# Molecular recognition of a PAS/PAC sensor protein by a minibinder

An arginine projects from a helix of the target, a putative PAS/PAC sensor protein from Geovibrionaceae, to meet a proline and two acidic side chains of a 70-residue helical minibinder.

Target sequence: MTDFFKQMIEKTSDGIMYVSVDGTIQYWNRGCELIFGISAKQAIGENLDIIIPERHRERHWTGFNKTARTGESAYADKMLSVPALSASGEKLVIEFSMQMIEEGGEVVGFSSIVRNITEKRGK

Starting binder: GFSSSQLDTVLSAVLVYNPGVAEFLRGLSEAERERLIERMRRELERRAEEAEDEDELLDLADRIAERLMQ

Predicted starting complex, target first:
């Protein structure tokens, strides 16, 4: 029996990931593998830093941790674009939306839907 | 020069990579937030030639946003 939801998530070219509140990657679909050049086997268990440009990491984690603690975000459910990194360290520009995932009224992690827009912008 | 899309990316990146600005904007009404973002965009457009690349443009956008919060 085909798992309908699994196919939706694994067949899209969009990246779909899930990150726990401590920043650990817990899910990384085929779209993420294509966008970032990092396999699910390599990404799961790693910190999300692997796609964040080093100059932005400290500030990113300050905001991430605050959102995880408070359950409030200025950009949840909005489409935003930011610089990111591929496996080779090459600069990408991604467009993404982020959703807070809750259990019992507490944030337990974040899902994101991601598109690579690097070539679209470089034109 | 920088495209409109590049300016949009840089302004979006401030929200993601500058949590102080993001928190400040969250405390505003939707109308106030829209006005402040438009003000940031106009200032960034006016000063864009100070930057040689998108990294410098983002640094400039950060400074503009932090100044406008004060």
């Amino acid at each position: 029996m085909t798992d309908f939801f699994k196919q939706m998530i694994e067949k899209t070219s969009d990246g779909i990931m899930y990150v726990s509140v401590d920043g650990t990657i817990q899910y990384w679909n085929r779209g993420c593998e294509l966008i970032f050049g990092i396999s699910a086997k390599q990404a799961i268990g790693e910190n999300l830093d692997i796609i964040i440009p080093e100059r932005h990491r400290e500030r990113h984690w300050t905001g991430f941790n605050k959102t995880a603690r408070t359950g409030e975000s200025a950009y949840a459910d909005k489409m935003l674009s930011v610089p990111a990194l591929s496996a080779s360290g090459e600069k990408l520009v991604i467009e993404f939306s982020m959703q807070m995932i809750e259990e019992g009224g507490e944030v337990v992690g974040f899902s994101s839907i991601v598109r690579n827009i690097t070539e679209k912008r470089g034109k | 020069g920088f495209s409109s899309s590049q300016l949009d990316t840089v302004l979006s990146a401030v929200l993601v990579y500058n949590p102080g600005v993001a928190e400040f904007l969250r405390g505003l009404s939707e109308a106030e937030r829209e006005r402040l973002i438009e003000r940031m965009r106009r200032e960034l457009e006016r000063r864009a030639e100070e930057a040689e690349d998108e990294d410098e443009l983002l640094d400039l956008a950060d400074r503009i946003a932090e100044r406008l919060m004060q």

All structures here are predictions, and each change in binding is a model's assessment of them rather than a measurement.

That arginine, R59, belongs to a basic stretch that includes R55 and K66. Nearby, the target's strands present nonpolar L80, V82, P83 and F96. The binder's first helix lays V16 and Y17 against these strands, while its fourth brings acidic residues to the arginines. Substitutions always refer to the binder, and each variant is built on the template, the best design so far.

## 1. Q6A+P19Y+R26P

This combination is computed to be unfavorable. In the template, Q6 grazes target R121, P19 rests against target R59, T62 and G63, and R26 lies along target S73 and A74. The variant cannot be placed reliably. A bulky ring at 19 or a proline within the second helix could disturb the fit, but neither is tested alone.

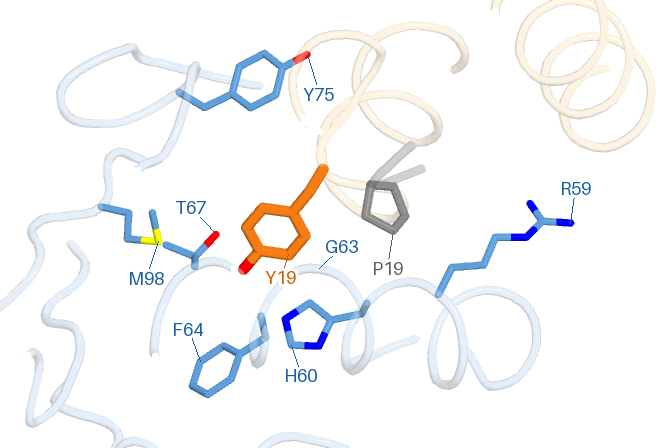
P19Y, with the old side chain gray, the new one orange, and target residues including R59, H60 and G63 blue. Dashes in these pictures mark polar contacts in a single prediction; only those that persist from model to model count as bonds in the text.

## 2. D8S+R33M+E54N

The computed effect is unfavorable. The substitutions remove a marginal contact between D8 and target S81, a possible repulsion between R33 and target K78, and a salt bridge from E54 to target R121. Losing the bridge is a plausible cost, though no dependable complex emerges to confirm it.

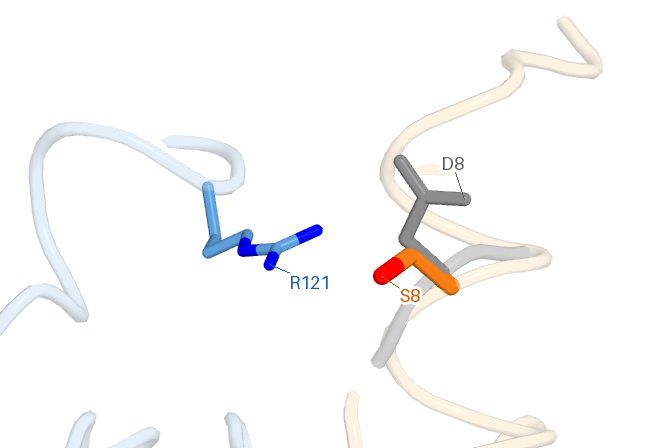
D8S beside target R121.

## 3. L58Q

Glutamine at 58 is computed to be unfavorable. The template's leucine, on the fourth helix, leans against target H56, whereas the variant's docking is uncertain. A neutral amide may surrender that nonpolar contact without offering enough in exchange.

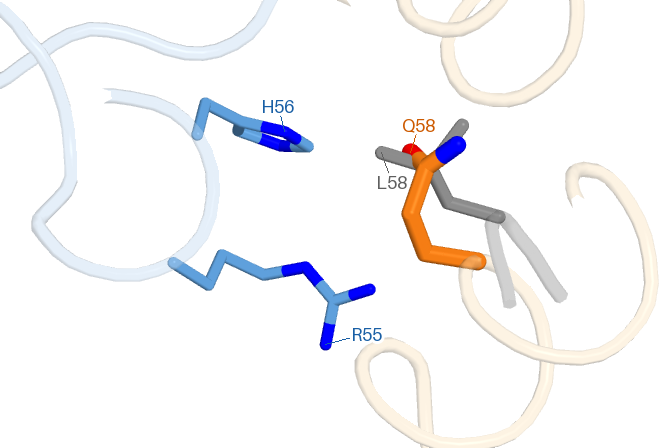
L58Q with target R55 and H56.

## 4. Y17D

This substitution is predicted to be unfavorable. Y17 spans the target's helix and strand, touching H56, H60, V82 and P83 and hydrogen bonding to the P83 backbone. Aspartate yields no trustworthy arrangement, probably because a short, charged side chain cannot fill the ring's place.

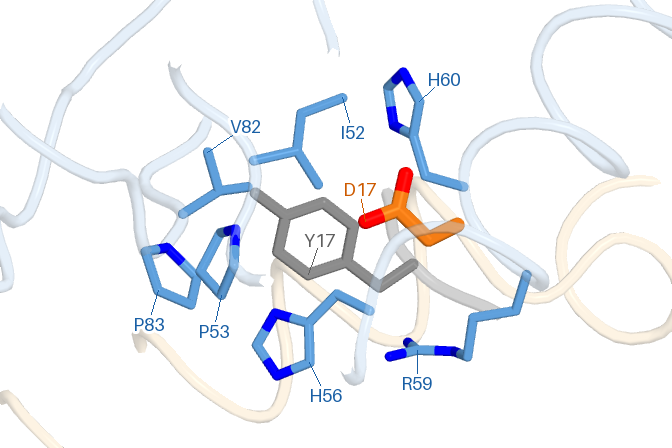
Y17D among target residues including H56, H60, V82 and P83.

## 5. Q6S+S12A+L58E

Together these are computed to be unfavorable. Template residues Q6, S12 and L58 lie against target R121, S81 and H56 respectively, the first only lightly. With no reliable structure for the variant, the loss cannot be assigned to any one substitution.

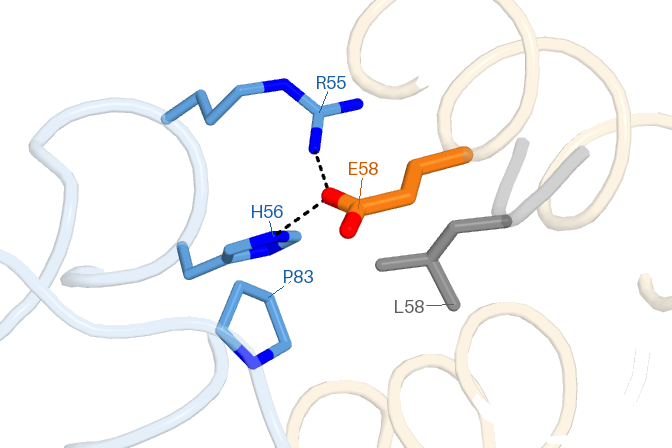
L58E near target R55, H56 and P83.

## 6. L15Q+E23D

The pair is computed to be favorable and enters the template. On the second helix, D23 keeps the salt bridge to target K66 and also nestles against that lysine. Q15, like the leucine before it, only brushes target Y75 and L80. Elsewhere, binder N18 gains packing and a hydrogen bond with target R59, while binder T9 loses its hydrogen bond to target S81. A closer fit along the target's helix may explain the net gain.

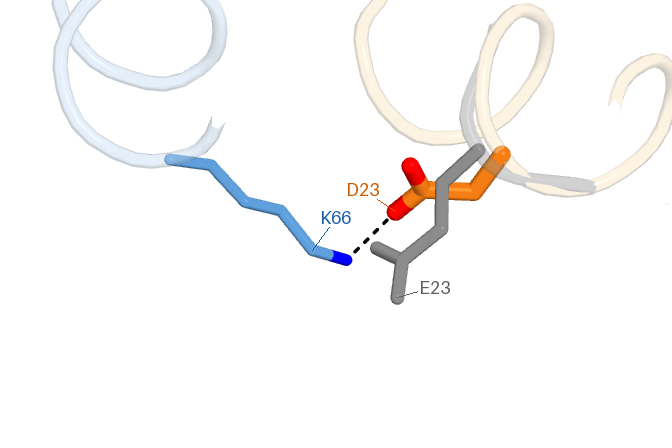
E23D beside target K66.

## 7. R26L

Leucine at 26 is favorable in the computation and is carried forward. The template's arginine touches target E72 but sits near the like charge of target K66. Leucine covers E72, S73 and A74 of the target's loop, and binder R33 gains a hydrogen bond to the A74 backbone. Reduced repulsion and broader packing probably both contribute.

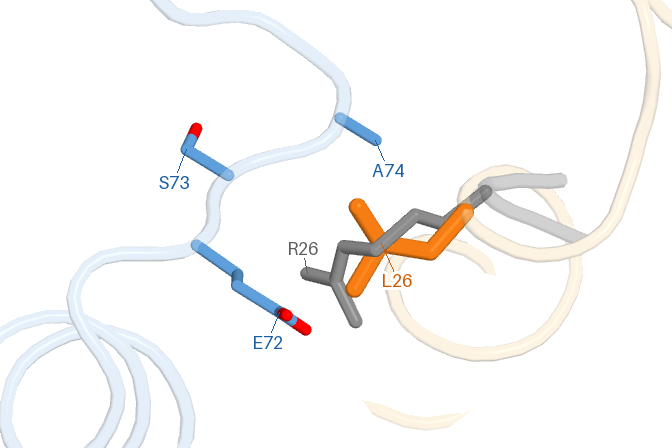
R26L against target E72, S73 and A74.

## 8. A13T+V16N+D62E

This variant is computed to be strongly unfavorable. In the template, A13 touches target V82 and shares a backbone hydrogen bond with target S81, V16 sits on target L80, V82 and F96, and D62 pairs with target R59. No credible binding mode remains. A polar amide on the hydrophobic patch is a likely cause, though it is not isolated.

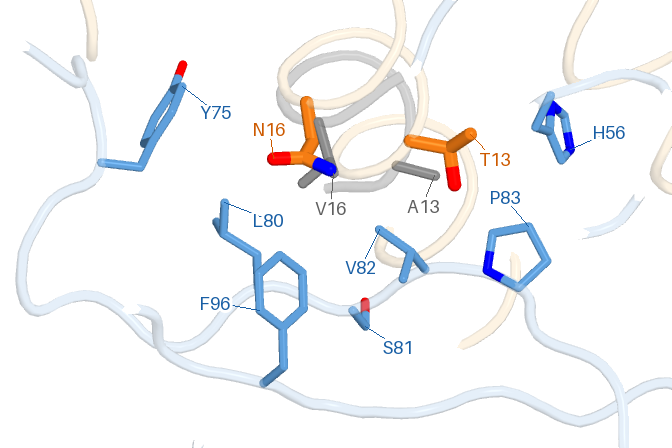
V16N and A13T with target residues including L80, S81, V82 and F96.

## 9. D23E+L26P+L58D

The predicted result is strongly unfavorable. The substitutions alter the binder's contacts with target K66, the E72–A74 loop and H56 at once, leaving its placement unresolved. Proline lacks the backbone NH that helical hydrogen bonding requires, so it may distort the second helix, but the other changes could also matter.

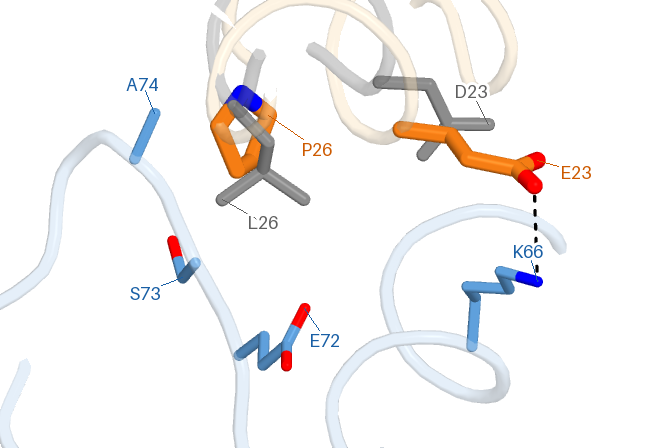
L26P and D23E near target K66, E72, S73 and A74.

## 10. L26H+R33V+L58A

Computation rates this set highly unfavorable. H26 retains only A74 of the target's loop, V33 loses the hydrogen bond to that residue's backbone, and A58 scarcely reaches target R55 and H56. Binder N18 also releases target R59, and binder E30 loses a salt bridge to target K78. A new backbone hydrogen bond between binder D55 and target R55 apparently cannot offset such widespread thinning.

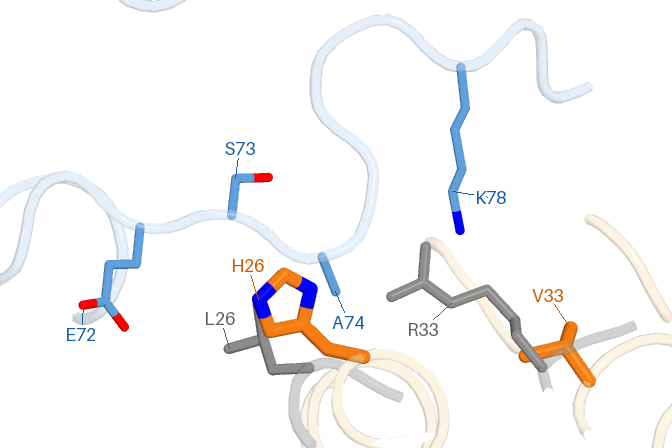
L26H and R33V with target E72, S73, A74 and K78.

## 11. G20E

Glutamate at 20 is computed to be about neutral, and the template keeps glycine. Neither residue makes a lasting contact with the target, which suggests that an added negative charge does little without a partner in reach.

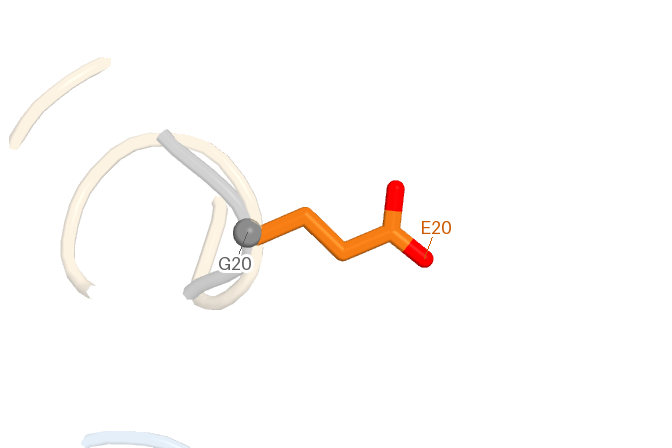
G20E, with no target residue close enough to be drawn.

## 12. Y17A+P19W+D62Y

These substitutions are computed to be strongly unfavorable. They remove the ring lodged among target H56, H60, V82 and P83, put a large indole where proline meets target R59 and T62, and eliminate a carboxylate paired with R59. Any of these could explain why the binder finds no well-defined position.

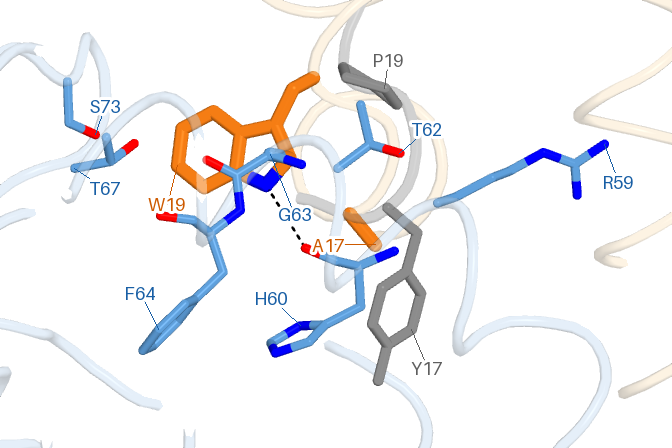
Y17A and P19W with target residues including R59, H60, T62 and G63.

## 13. V16A+L58E

In the model, this pair is highly unfavorable. A16 only skims target L80, V82 and F96, which valine covers. E58 forms a salt bridge to target R55 and a hydrogen bond to target H56, but binder A13 and N18 lose their contacts with target V82 and R59, respectively. The shrunken hydrophobic contact seems the likelier cost, although the two effects are not separated.

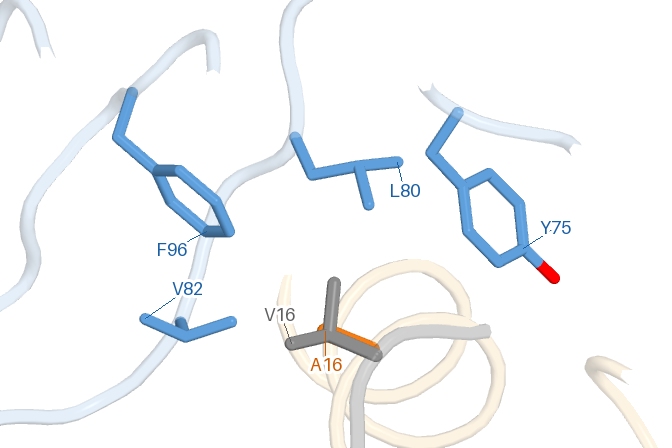
V16A facing target Y75, L80, V82 and F96.

## 14. Q6W+L25I+E54Y

The combination is computed to be strongly unfavorable. W6 gains contact with target V93 and R121, including a hydrogen bond to the R121 backbone, and I25 settles against target A74. Y54 trades the salt bridge with R121 for contact with target P83, while binder N18 disengages from target R59. The lost polar interactions may outweigh the added packing.

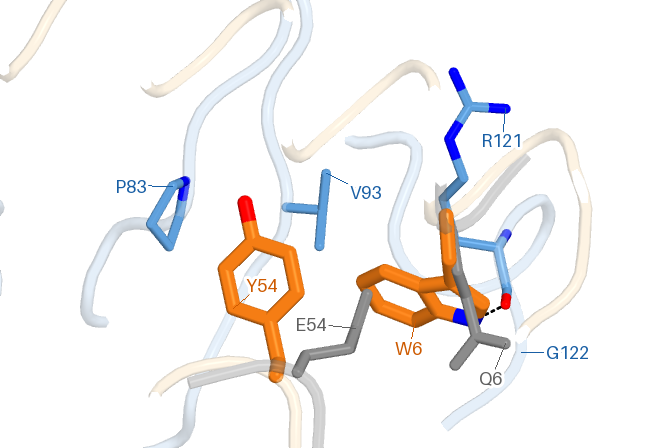
Q6W and E54Y near target P83, V93, R121 and G122.

## 15. V10A

Alanine at 10 is computed to be favorable and joins the template. Neither side chain steadily touches the target. Neighboring binder T9 gains contact with target V82, while binder R33 loses its hydrogen bond to target A74. The first helix may settle differently, but the contacts do not clearly explain the gain.

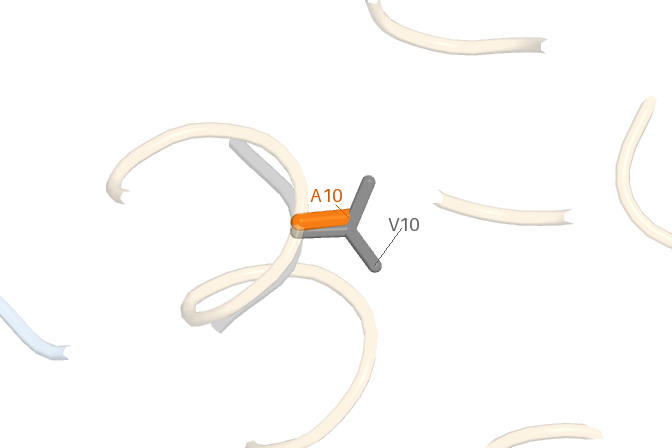
V10A, with no target residue near enough to show.

## 16. S12G+L58E+L68H

The computed effect is favorable, and all three substitutions are kept. Where leucine simply touches target H56, E58 hydrogen bonds to it and forms salt bridges with target R55 and K91. G12 gives up serine's packing and its hydrogen bond to the target S81 backbone, and position 68 stays out of contact. Binder A13 shifts from target S81 and V82 to P83, while binder T9 and Q15 gain contact with target V93 and L80, respectively.

Charge pairing at 58 is a plausible contributor. However, L58E also appears in unfavorable variants 5 and 13, so it does not guarantee a gain.

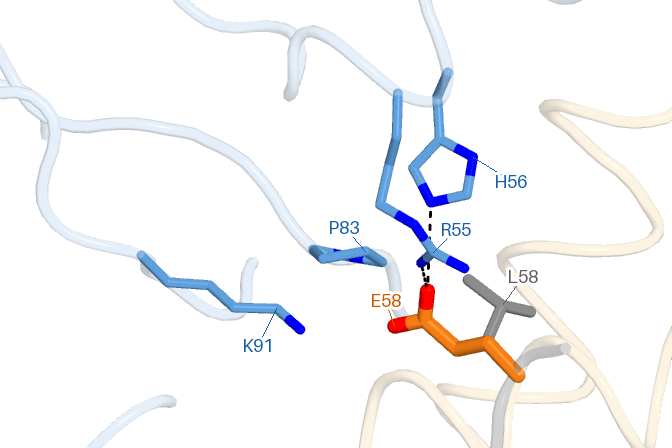
L58E among target R55, H56, P83 and K91.

## 17. S5E

This substitution is computed to make essentially no difference and is not retained. S5, early in the first helix, rests against target R121. Glutamate could in principle pair with that arginine, yet it makes no persistent contact, suggesting that this position contributes little.

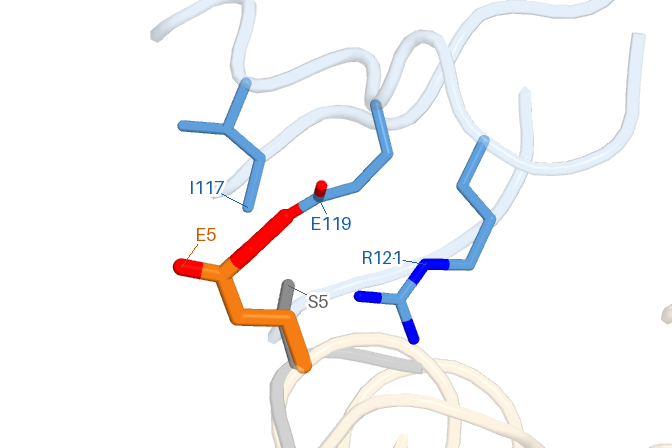
S5E near target I117, E119 and R121.

## The resulting design

The best design is variant 16, which carries V10A+S12G+L15Q+E23D+R26L+L58E+L68H relative to the start. It is computed to be far more favorable than the starting binder, and its interface is predicted with confidence.

Final binder: GFSSSQLDTALGAVQVYNPGVADFLLGLSEAERERLIERMRRELERRAEEAEDEDELEDLADRIAERHMQ

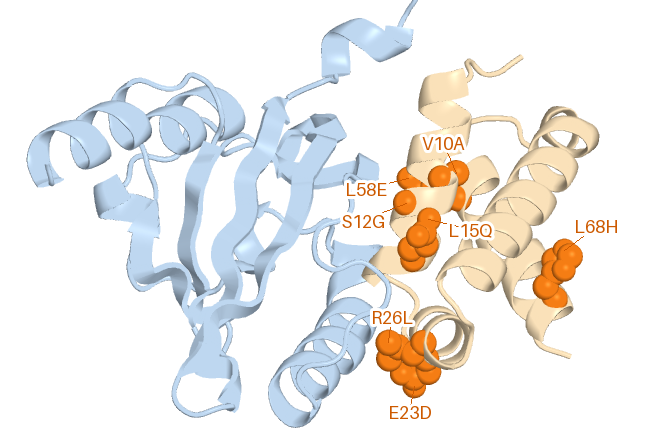
The final complex, with the target pale blue, the binder pale orange, and side chains that differ from the start as orange spheres.

## What this target wants from a binder

The predictions favor a nonpolar center, with binder V16 against target Y75, V82 and F96, and the ring of binder Y17 reaching from target H56 and H60 to P83. Leucine at 26 suits the target's E72–A74 loop better than arginine does. Away from direct contact, alanine is preferred to valine at 10.

Around that center, the favored design sets acids against specific basic partners. Binder D23 meets target K66, E54 meets target R121, D55 and E58 meet target R55 and K91, D59 meets target R55, and D62 meets target R59. Extra acids without a partner, at 5 or 20, bring no predicted benefit.

Single substitutions argue against aspartate at 17 and glutamine at 58. Combined variants suggest, less certainly, avoiding a smaller or polar residue at 16, a large aromatic at 19, proline at 26, and loss of the acids at 54 and 62.